Nanobody design against a Pseudomonas DUF1652 domain-containing protein

Target sequence: MFLSALELRNIIESSFLPKRCQCTLSPDLSMTIKVYSDRKTDHLDLMVTGINAKHLNGCREINDLIAELRVDMQNKAEVQTLHPDRKAL

Starting nanobody, numbered sequentially along the chain: QVQLQESGGGLVQPGGSLRLSCAASGSTSGILNMGWYRQAPGKQRELVAAIDDDGDSDYADSVKGRFTISRDNAKNTVYLQMNSLKPEDTAVYYCTAFDLRSLHLYWGQGTQVTVSS

This is the structural model for those sequences.
């Protein structure tokens, strides 16, 4: 089953409501996610770049990404060059 | 599966009030947020208000200050209190719920709100 770029973006953006979320996908399938404090400001609660969207083709992978981003957002990591799809540790 | 049942729509005079309710049933433990969209004839569907499982909410500019969204987590029910209604608020109002487990945005069948003298 294939998700279109639009479908993937809509899923991710809807998951963060009421907060405004901007999900952008580059041609190389690198994804950037910005979650704003509310719908009218440009203040970010979360910004993550470099997410490899090529492997986001199943409910589990997308669910895991969203859950991880929500945890990161609660920590309000300021310098948001985090790469949540690959941990680090 | 999540099912959504709206109620509370109807006909009201300008300046009047309505309270919409939306009850979620089925597999509701993964719902991250609930909200309301509306669609007037000939217009695109627009977000009116949304509220998450922490109780944070936001509104479209056109309804801010007049509408209040609230949620009863124990009943999996969301409410939209609509005050100072205007003819421009006339639309079909749709309840939504985003479920993380299915990654699906569920929609109710819609309830008509008509503001007319």

All structures and binding outcomes here are computed predictions, with no experimental measurement behind them.

1. How does A50I+F98Y, in CDR2 and CDR3, compare with the starting nanobody? Prediction: The mutant ranks far worse. Ala50 originally rests against target Pro18, and Phe98 against target Ile11, Ser14 and Ser15, but the mutant cannot be placed reliably. Either the added bulk or the new hydroxyl may disturb a close fit. The starting design remains the running best.

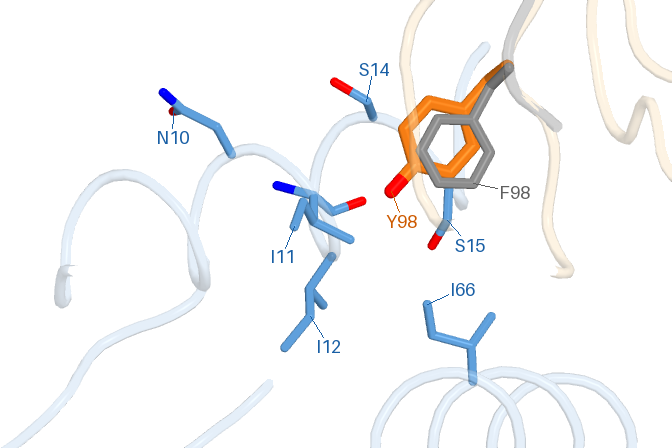
F98Y overlaid on the earlier pose near target Ile11, Ser14 and Ser15, with the old side chain gray, the new one orange and target residues blue, as in all close-ups. In every panel, a dashed line is a polar contact in that particular model; the description keeps to bonds found in a majority of the models.

2. What does L105M do in CDR3? Prediction: It gives a better predicted binder and becomes the running best. Leu105 only grazes target Ser14, whereas Met105 brushes target Leu17 too, and binder Leu32 gains contact with target Ser15. The longer, flexible side chain may settle more easily at this edge, though such light contacts explain little.

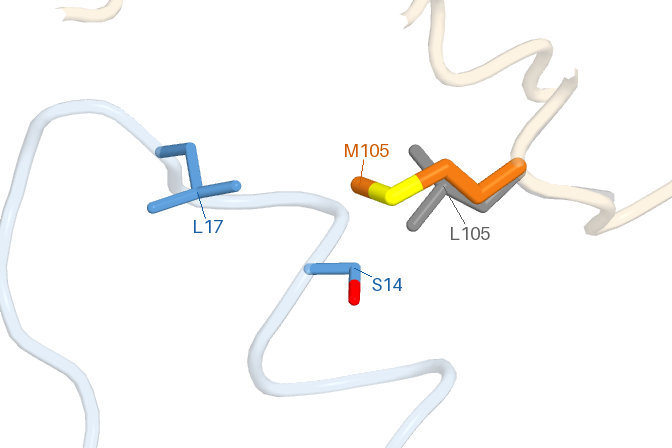
L105M beside target Ser14 and Leu17.

3. With Met105 in place, how does L32M+D58Y fare? Prediction: It ranks far worse than the running best. Leu32 in CDR1 lies against target Ser15 and Arg70, while Asp58 in CDR2 skims target Pro18, Asp38 and Arg39. With methionine and tyrosine there, no dependable binding position emerges, and either change could be responsible.

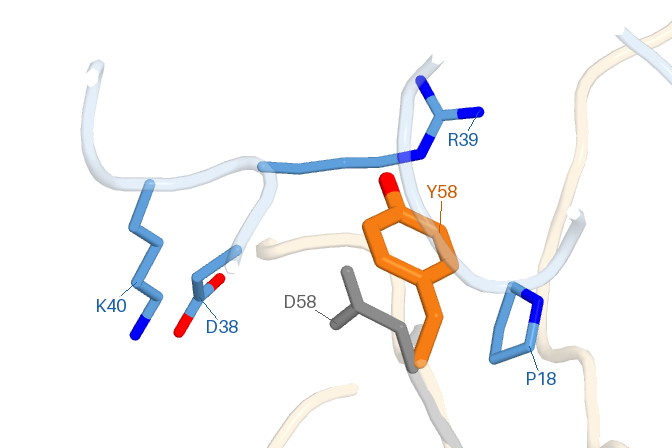
D58Y with target Pro18, Asp38, Arg39 and Lys40.

4. What happens with L103F in CDR3? Prediction: This mutant is a much poorer predicted binder. Leu103 nestles against a hydrophobic patch of target Ile11, Cys59 and Ile62. Phenylalanine is also hydrophobic, yet the modelled complex becomes uncertain, which suggests that a large, rigid ring does not fit.

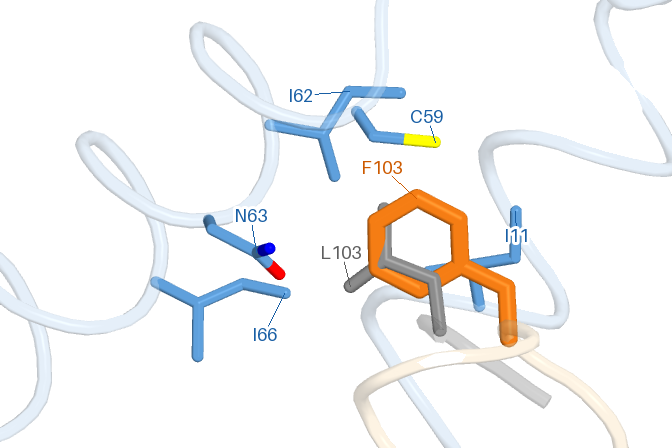
L103F among target Ile11, Cys59 and Ile62.

5. What follows from D53F+D58A, which removes two negative charges from CDR2? Prediction: The mutant ranks worse. Asp53 forms a salt bridge with target Arg70, while Phe53 finds no lasting partner. Ala58 sits more closely against target Pro18 and Arg39 than the aspartate does. The lost charge pair is a plausible cause, although neither change is tested alone.

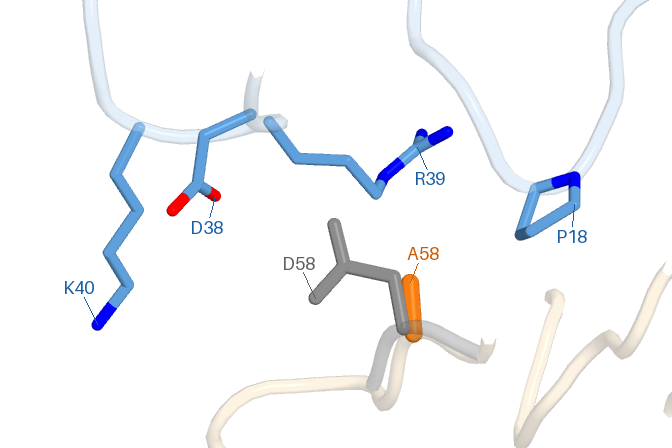
D58A near target Pro18 and Arg39.

6. How does N33S in CDR1 compare? Prediction: It is a poorer predicted binder. Asn33 hydrogen-bonds to the backbone of target Ser14, Ser15 and Leu17, whereas Ser33 keeps only the packing against Leu17. The salt bridge from binder Asp53 to target Arg70 also disappears, although binder Ala50 and Asp61 gain packing on target Leu17 and Lys40, respectively. Serine is probably too short to stand in for the amide.

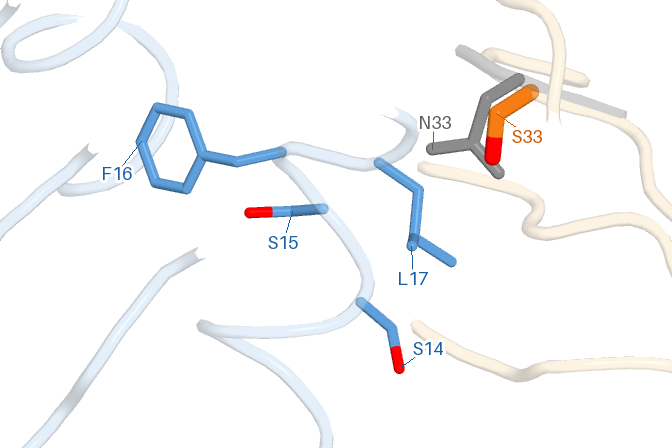
N33S alongside target Ser14, Ser15, Phe16 and Leu17.

7. Where does D56E+D58I, in CDR2, rank? Prediction: It ranks far worse, and no convincing complex results. Both aspartates lightly touch target Pro18, and Asp58 also reaches target Asp38 and Arg39. One change lengthens an acid and the other introduces a branched hydrocarbon, but these faint contacts do not account for so large a loss.

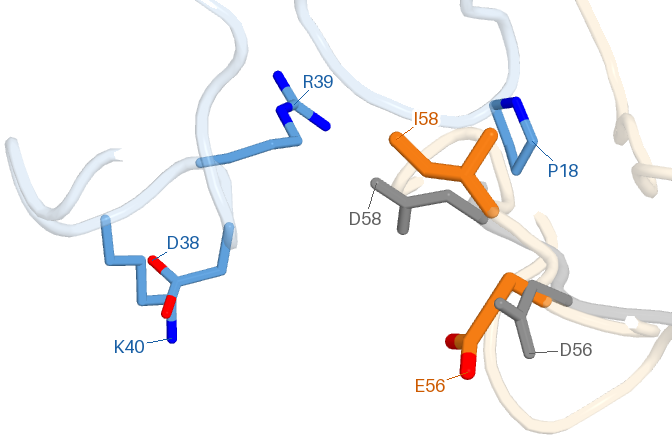
D56E+D58I near target Pro18, Asp38 and Arg39.

8. What is the effect of F98L+M105V in CDR3? Prediction: A much poorer predicted binder results, with no trustworthy placement. The Phe98 ring covers target Ile11, Ser14 and Ser15, and Met105 borders target Ser14 and Leu17. Both replacements are smaller, so they may leave this helical surface poorly covered.

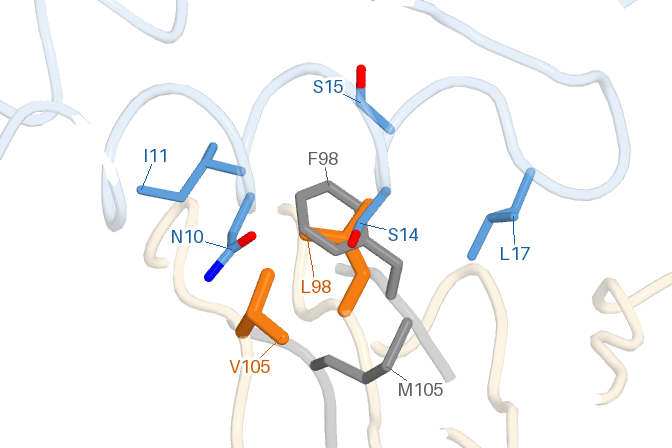
F98L+M105V facing target Ile11, Ser14, Ser15 and Leu17.

9. How does D58T+L100K, in CDR2 and CDR3, fare? Prediction: This mutant ranks far worse. Lys100 keeps the backbone hydrogen bond to target Asn63 but loses the leucine's packing on target Asn63 and Ile66. Thr58 rests on target Pro18, and binder Ala50 gains target Leu17. In CDR1, however, Leu32 leaves target Ser15 and Arg70, and Asn33 loses its bond to Ser15. A charged side chain may suit the surface by Ile66 badly, though Thr58 could contribute.

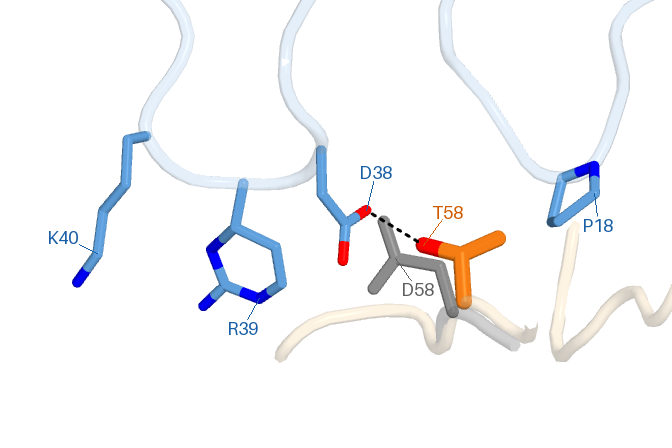
D58T with target Pro18, Asp38 and Arg39.

10. What does M105S do in CDR3? Prediction: It ranks far worse than the running best. Met105 makes only glancing contact with target Ser14 and Leu17, yet serine leaves the binding position unresolved. Since leucine and methionine both support a complex, this site probably needs a sizeable nonpolar side chain, perhaps partly to support the loop itself.

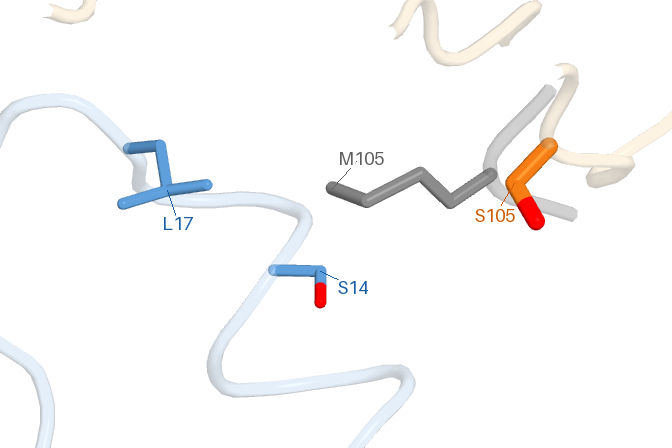
M105S laid onto the earlier pose beside target Ser14 and Leu17.

11. What comes of I51Y+R101Y, which adds tyrosines to CDR2 and CDR3? Prediction: The mutant is a much poorer predicted binder and cannot be positioned with confidence. Ile51 just brushes target Pro18, as Arg101 does target Asn63. Contacts this marginal offer no clear explanation.

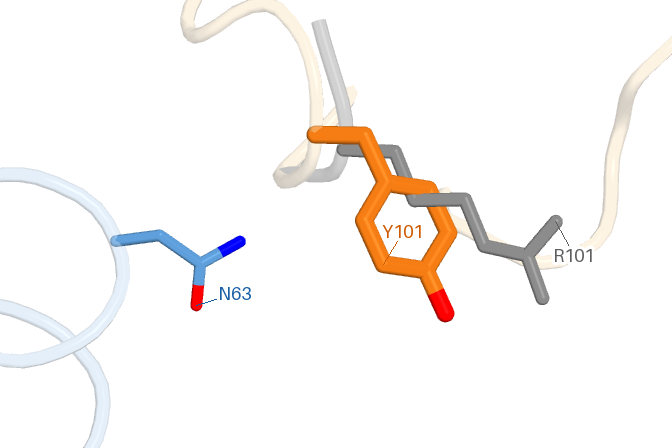
R101Y overlaid on the earlier pose near target Asn63.

12. How does L100Y+L103N in CDR3 compare? Prediction: It ranks far worse, without a reliable complex. Leu100 lies against target Asn63 and Ile66, and Leu103 against target Ile11, Cys59 and Ile62. A bulky ring at the first site and a polar amide at the second could each spoil this largely hydrophobic fit.

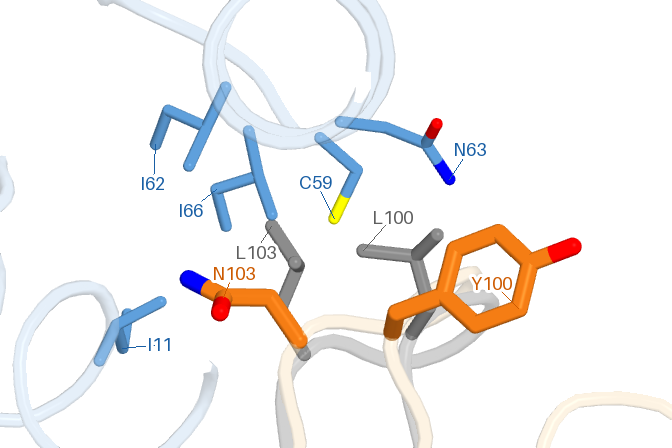
L100Y+L103N laid onto the earlier pose near target Ile11, Cys59, Ile62, Asn63 and Ile66.

13. What happens with L32Y+N33S in CDR1? Prediction: The pair ranks worse, as N33S does alone. Tyr32 gives up the leucine's contact with target Ser15, stays against target Arg70, and hydrogen-bonds to Arg70 and the target Leu17 backbone. Ser33 again lacks the asparagine's backbone bonds. Binder Asp53 loses its salt bridge, and Leu100 shifts from target Asn63 toward Ser15. The tyrosine's new bonds apparently cannot make up for these losses.

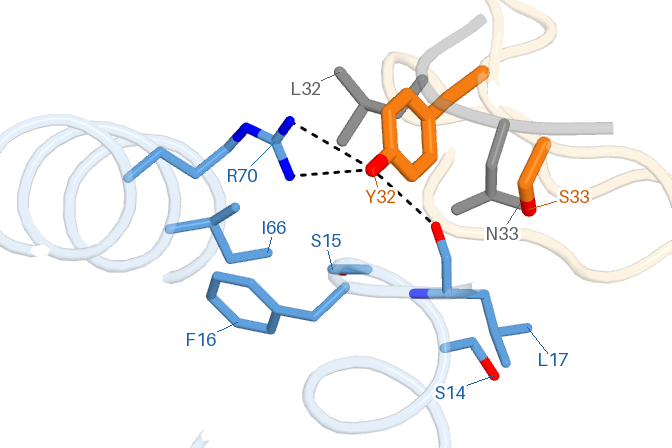
L32Y+N33S with target Ser14, Ser15, Leu17 and Arg70.

14. Where does D53Y+D56G, in CDR2, rank? Prediction: It ranks far worse, and its placement is uncertain. Tyrosine cannot reproduce the salt bridge from Asp53 to target Arg70. Glycine removes the side chain with which Asp56 grazes target Pro18, and may loosen the loop. Either effect could matter.

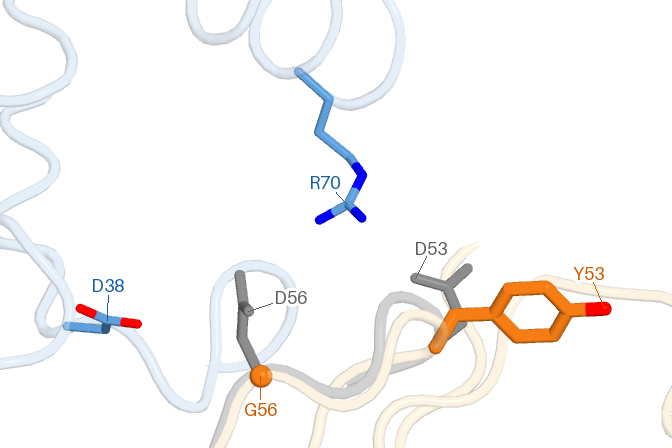
D53Y+D56G overlaid on the earlier pose near target Asp38 and Arg70.

15. What is the effect of G30S+D56Y, in CDR1 and CDR2? Prediction: The mutant is a better predicted binder and becomes the running best. Where Asp56 only skims target Pro18, Tyr56 lies against Pro18 and Lys19 and hydrogen-bonds to the target Ser37 backbone. Binder Asp58 also settles onto Pro18. Aromatic rings pair well with proline and the hydrocarbon stem of lysine, making the tyrosine the likelier contributor. Neither Gly30 nor Ser30 steadily touches the target, but an indirect effect remains possible.

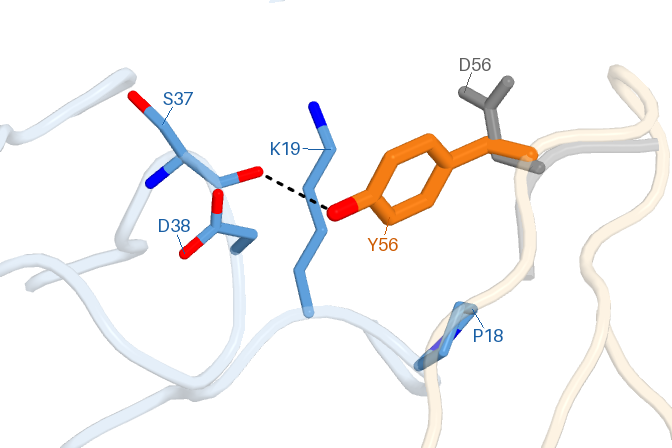
D56Y with target Pro18, Lys19, Ser37 and Asp38.

16. On top of those changes, how does I51M+L103V fare, in CDR2 and CDR3? Prediction: It ranks better and takes over as the running best. Met51, like isoleucine, hardly meets target Pro18. Val103 keeps the leucine's contacts with target Cys59 and Ile62 but exchanges Ile11 for Asn63. Binder Phe98 gains target Ile66, while Leu32 loses target Ser15. The smaller valine may let CDR3 sit closer to the helix, though the two changes share the result.

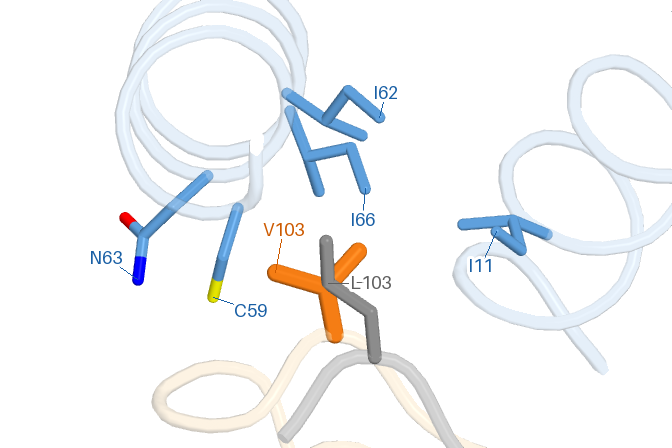
L103V among target Ile11, Cys59, Ile62 and Asn63.

17. What follows from D58P+V103I, in CDR2 and CDR3? Prediction: The result is a much poorer predicted binder, with no settled complex. Asp58 now rests on target Pro18 and Arg39 and hydrogen-bonds to the Arg39 backbone, despite the like charge of target Asp38 nearby. Proline lacks both the carboxylate and a backbone NH, and may distort the strand. Isoleucine might also crowd the place Val103 holds against target Cys59, Ile62 and Asn63.

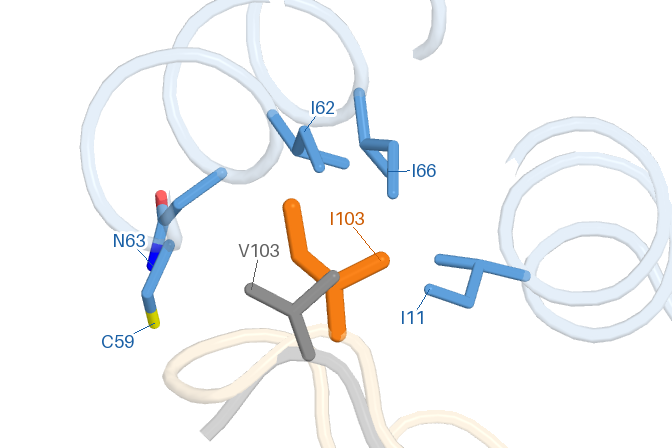
V103I laid onto the earlier pose near target Cys59, Ile62 and Asn63.

18. What does A50P do in CDR2? Prediction: It ranks far worse. Pro50 touches target Pro18 just as alanine does, but binder Tyr56 loses target Lys19, Asp58 loses its packing on Pro18, and Phe98 loses target Ile66. These scattered losses suggest that proline's constrained backbone alters how the nanobody sits.

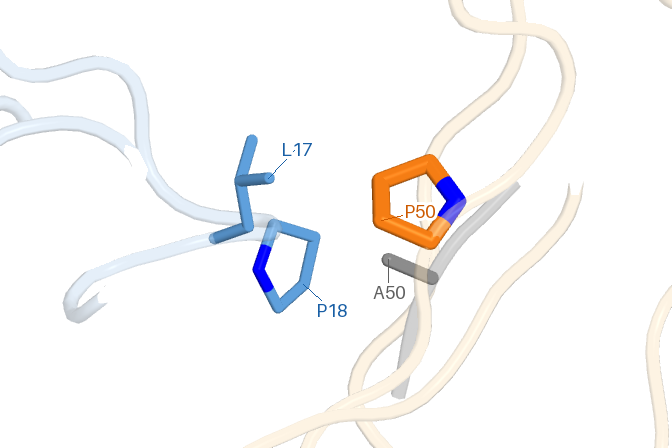
A50P next to target Leu17 and Pro18.

19. How does D54A+R101K, in CDR2 and CDR3, compare? Prediction: It ranks about the same, so the running best stays. Neither Asp54 nor Ala54 has a steady target contact, and Lys101 keeps both the arginine's charge and its light touch on target Cys59 and Asn63. These peripheral positions appear to tolerate this pair.

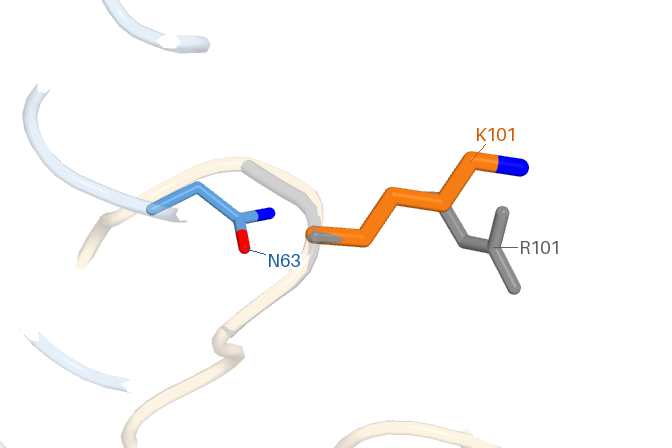
R101K near target Asn63.

The best design overall is mutant 16, which carries G30S+I51M+D56Y+L103V+L105M. It ranks far better than the starting nanobody, and its interface is predicted with confidence.

Final sequence: QVQLQESGGGLVQPGGSLRLSCAASGSTSSILNMGWYRQAPGKQRELVAAMDDDGYSDYADSVKGRFTISRDNAKNTVYLQMNSLKPEDTAVYYCTAFDLRSVHMYWGQGTQVTVSS

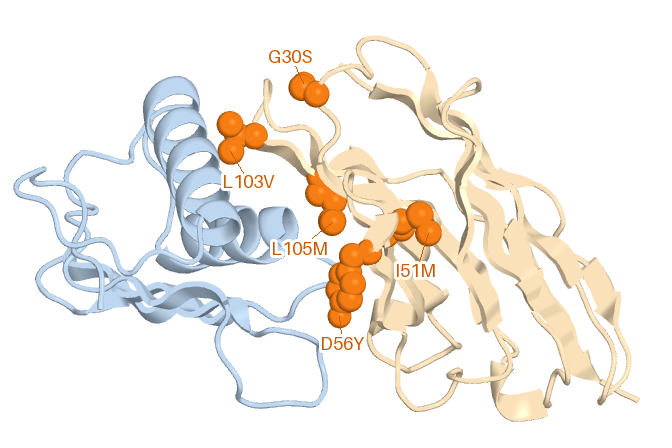
The whole final complex, with the target pale blue, the binder pale orange and side chains that differ from the start shown as orange spheres.

Against the target's helices, the predictions favor closely fitted nonpolar side chains in CDR3: Phe98 over target Ile11, Ser14, Ser15 and Ile66, Leu100 by Asn63 and Ile66, a compact aliphatic residue such as Val103 on Cys59 and Ile62, and Met105 beside Ser14. They also favor the amide of binder Asn33 for bonding to the target backbone, and Leu32 and the negative charge of Asp53 at target Arg70.

Along the target's loops, the favored arrangement is a small Ala50 and an aromatic Tyr56 at target Pro18, with Asp58 bonded to the target Arg39 backbone and framework Asp61 paired with target Lys40.

The predictions argue against serine at binder position 33 or 105, phenylalanine at 103 and proline at 50, each tested alone. Every mutant replacing Asp53, Asp58, Phe98 or Leu100 also ranks worse, but always with a second change, so the case for keeping those residues is less direct.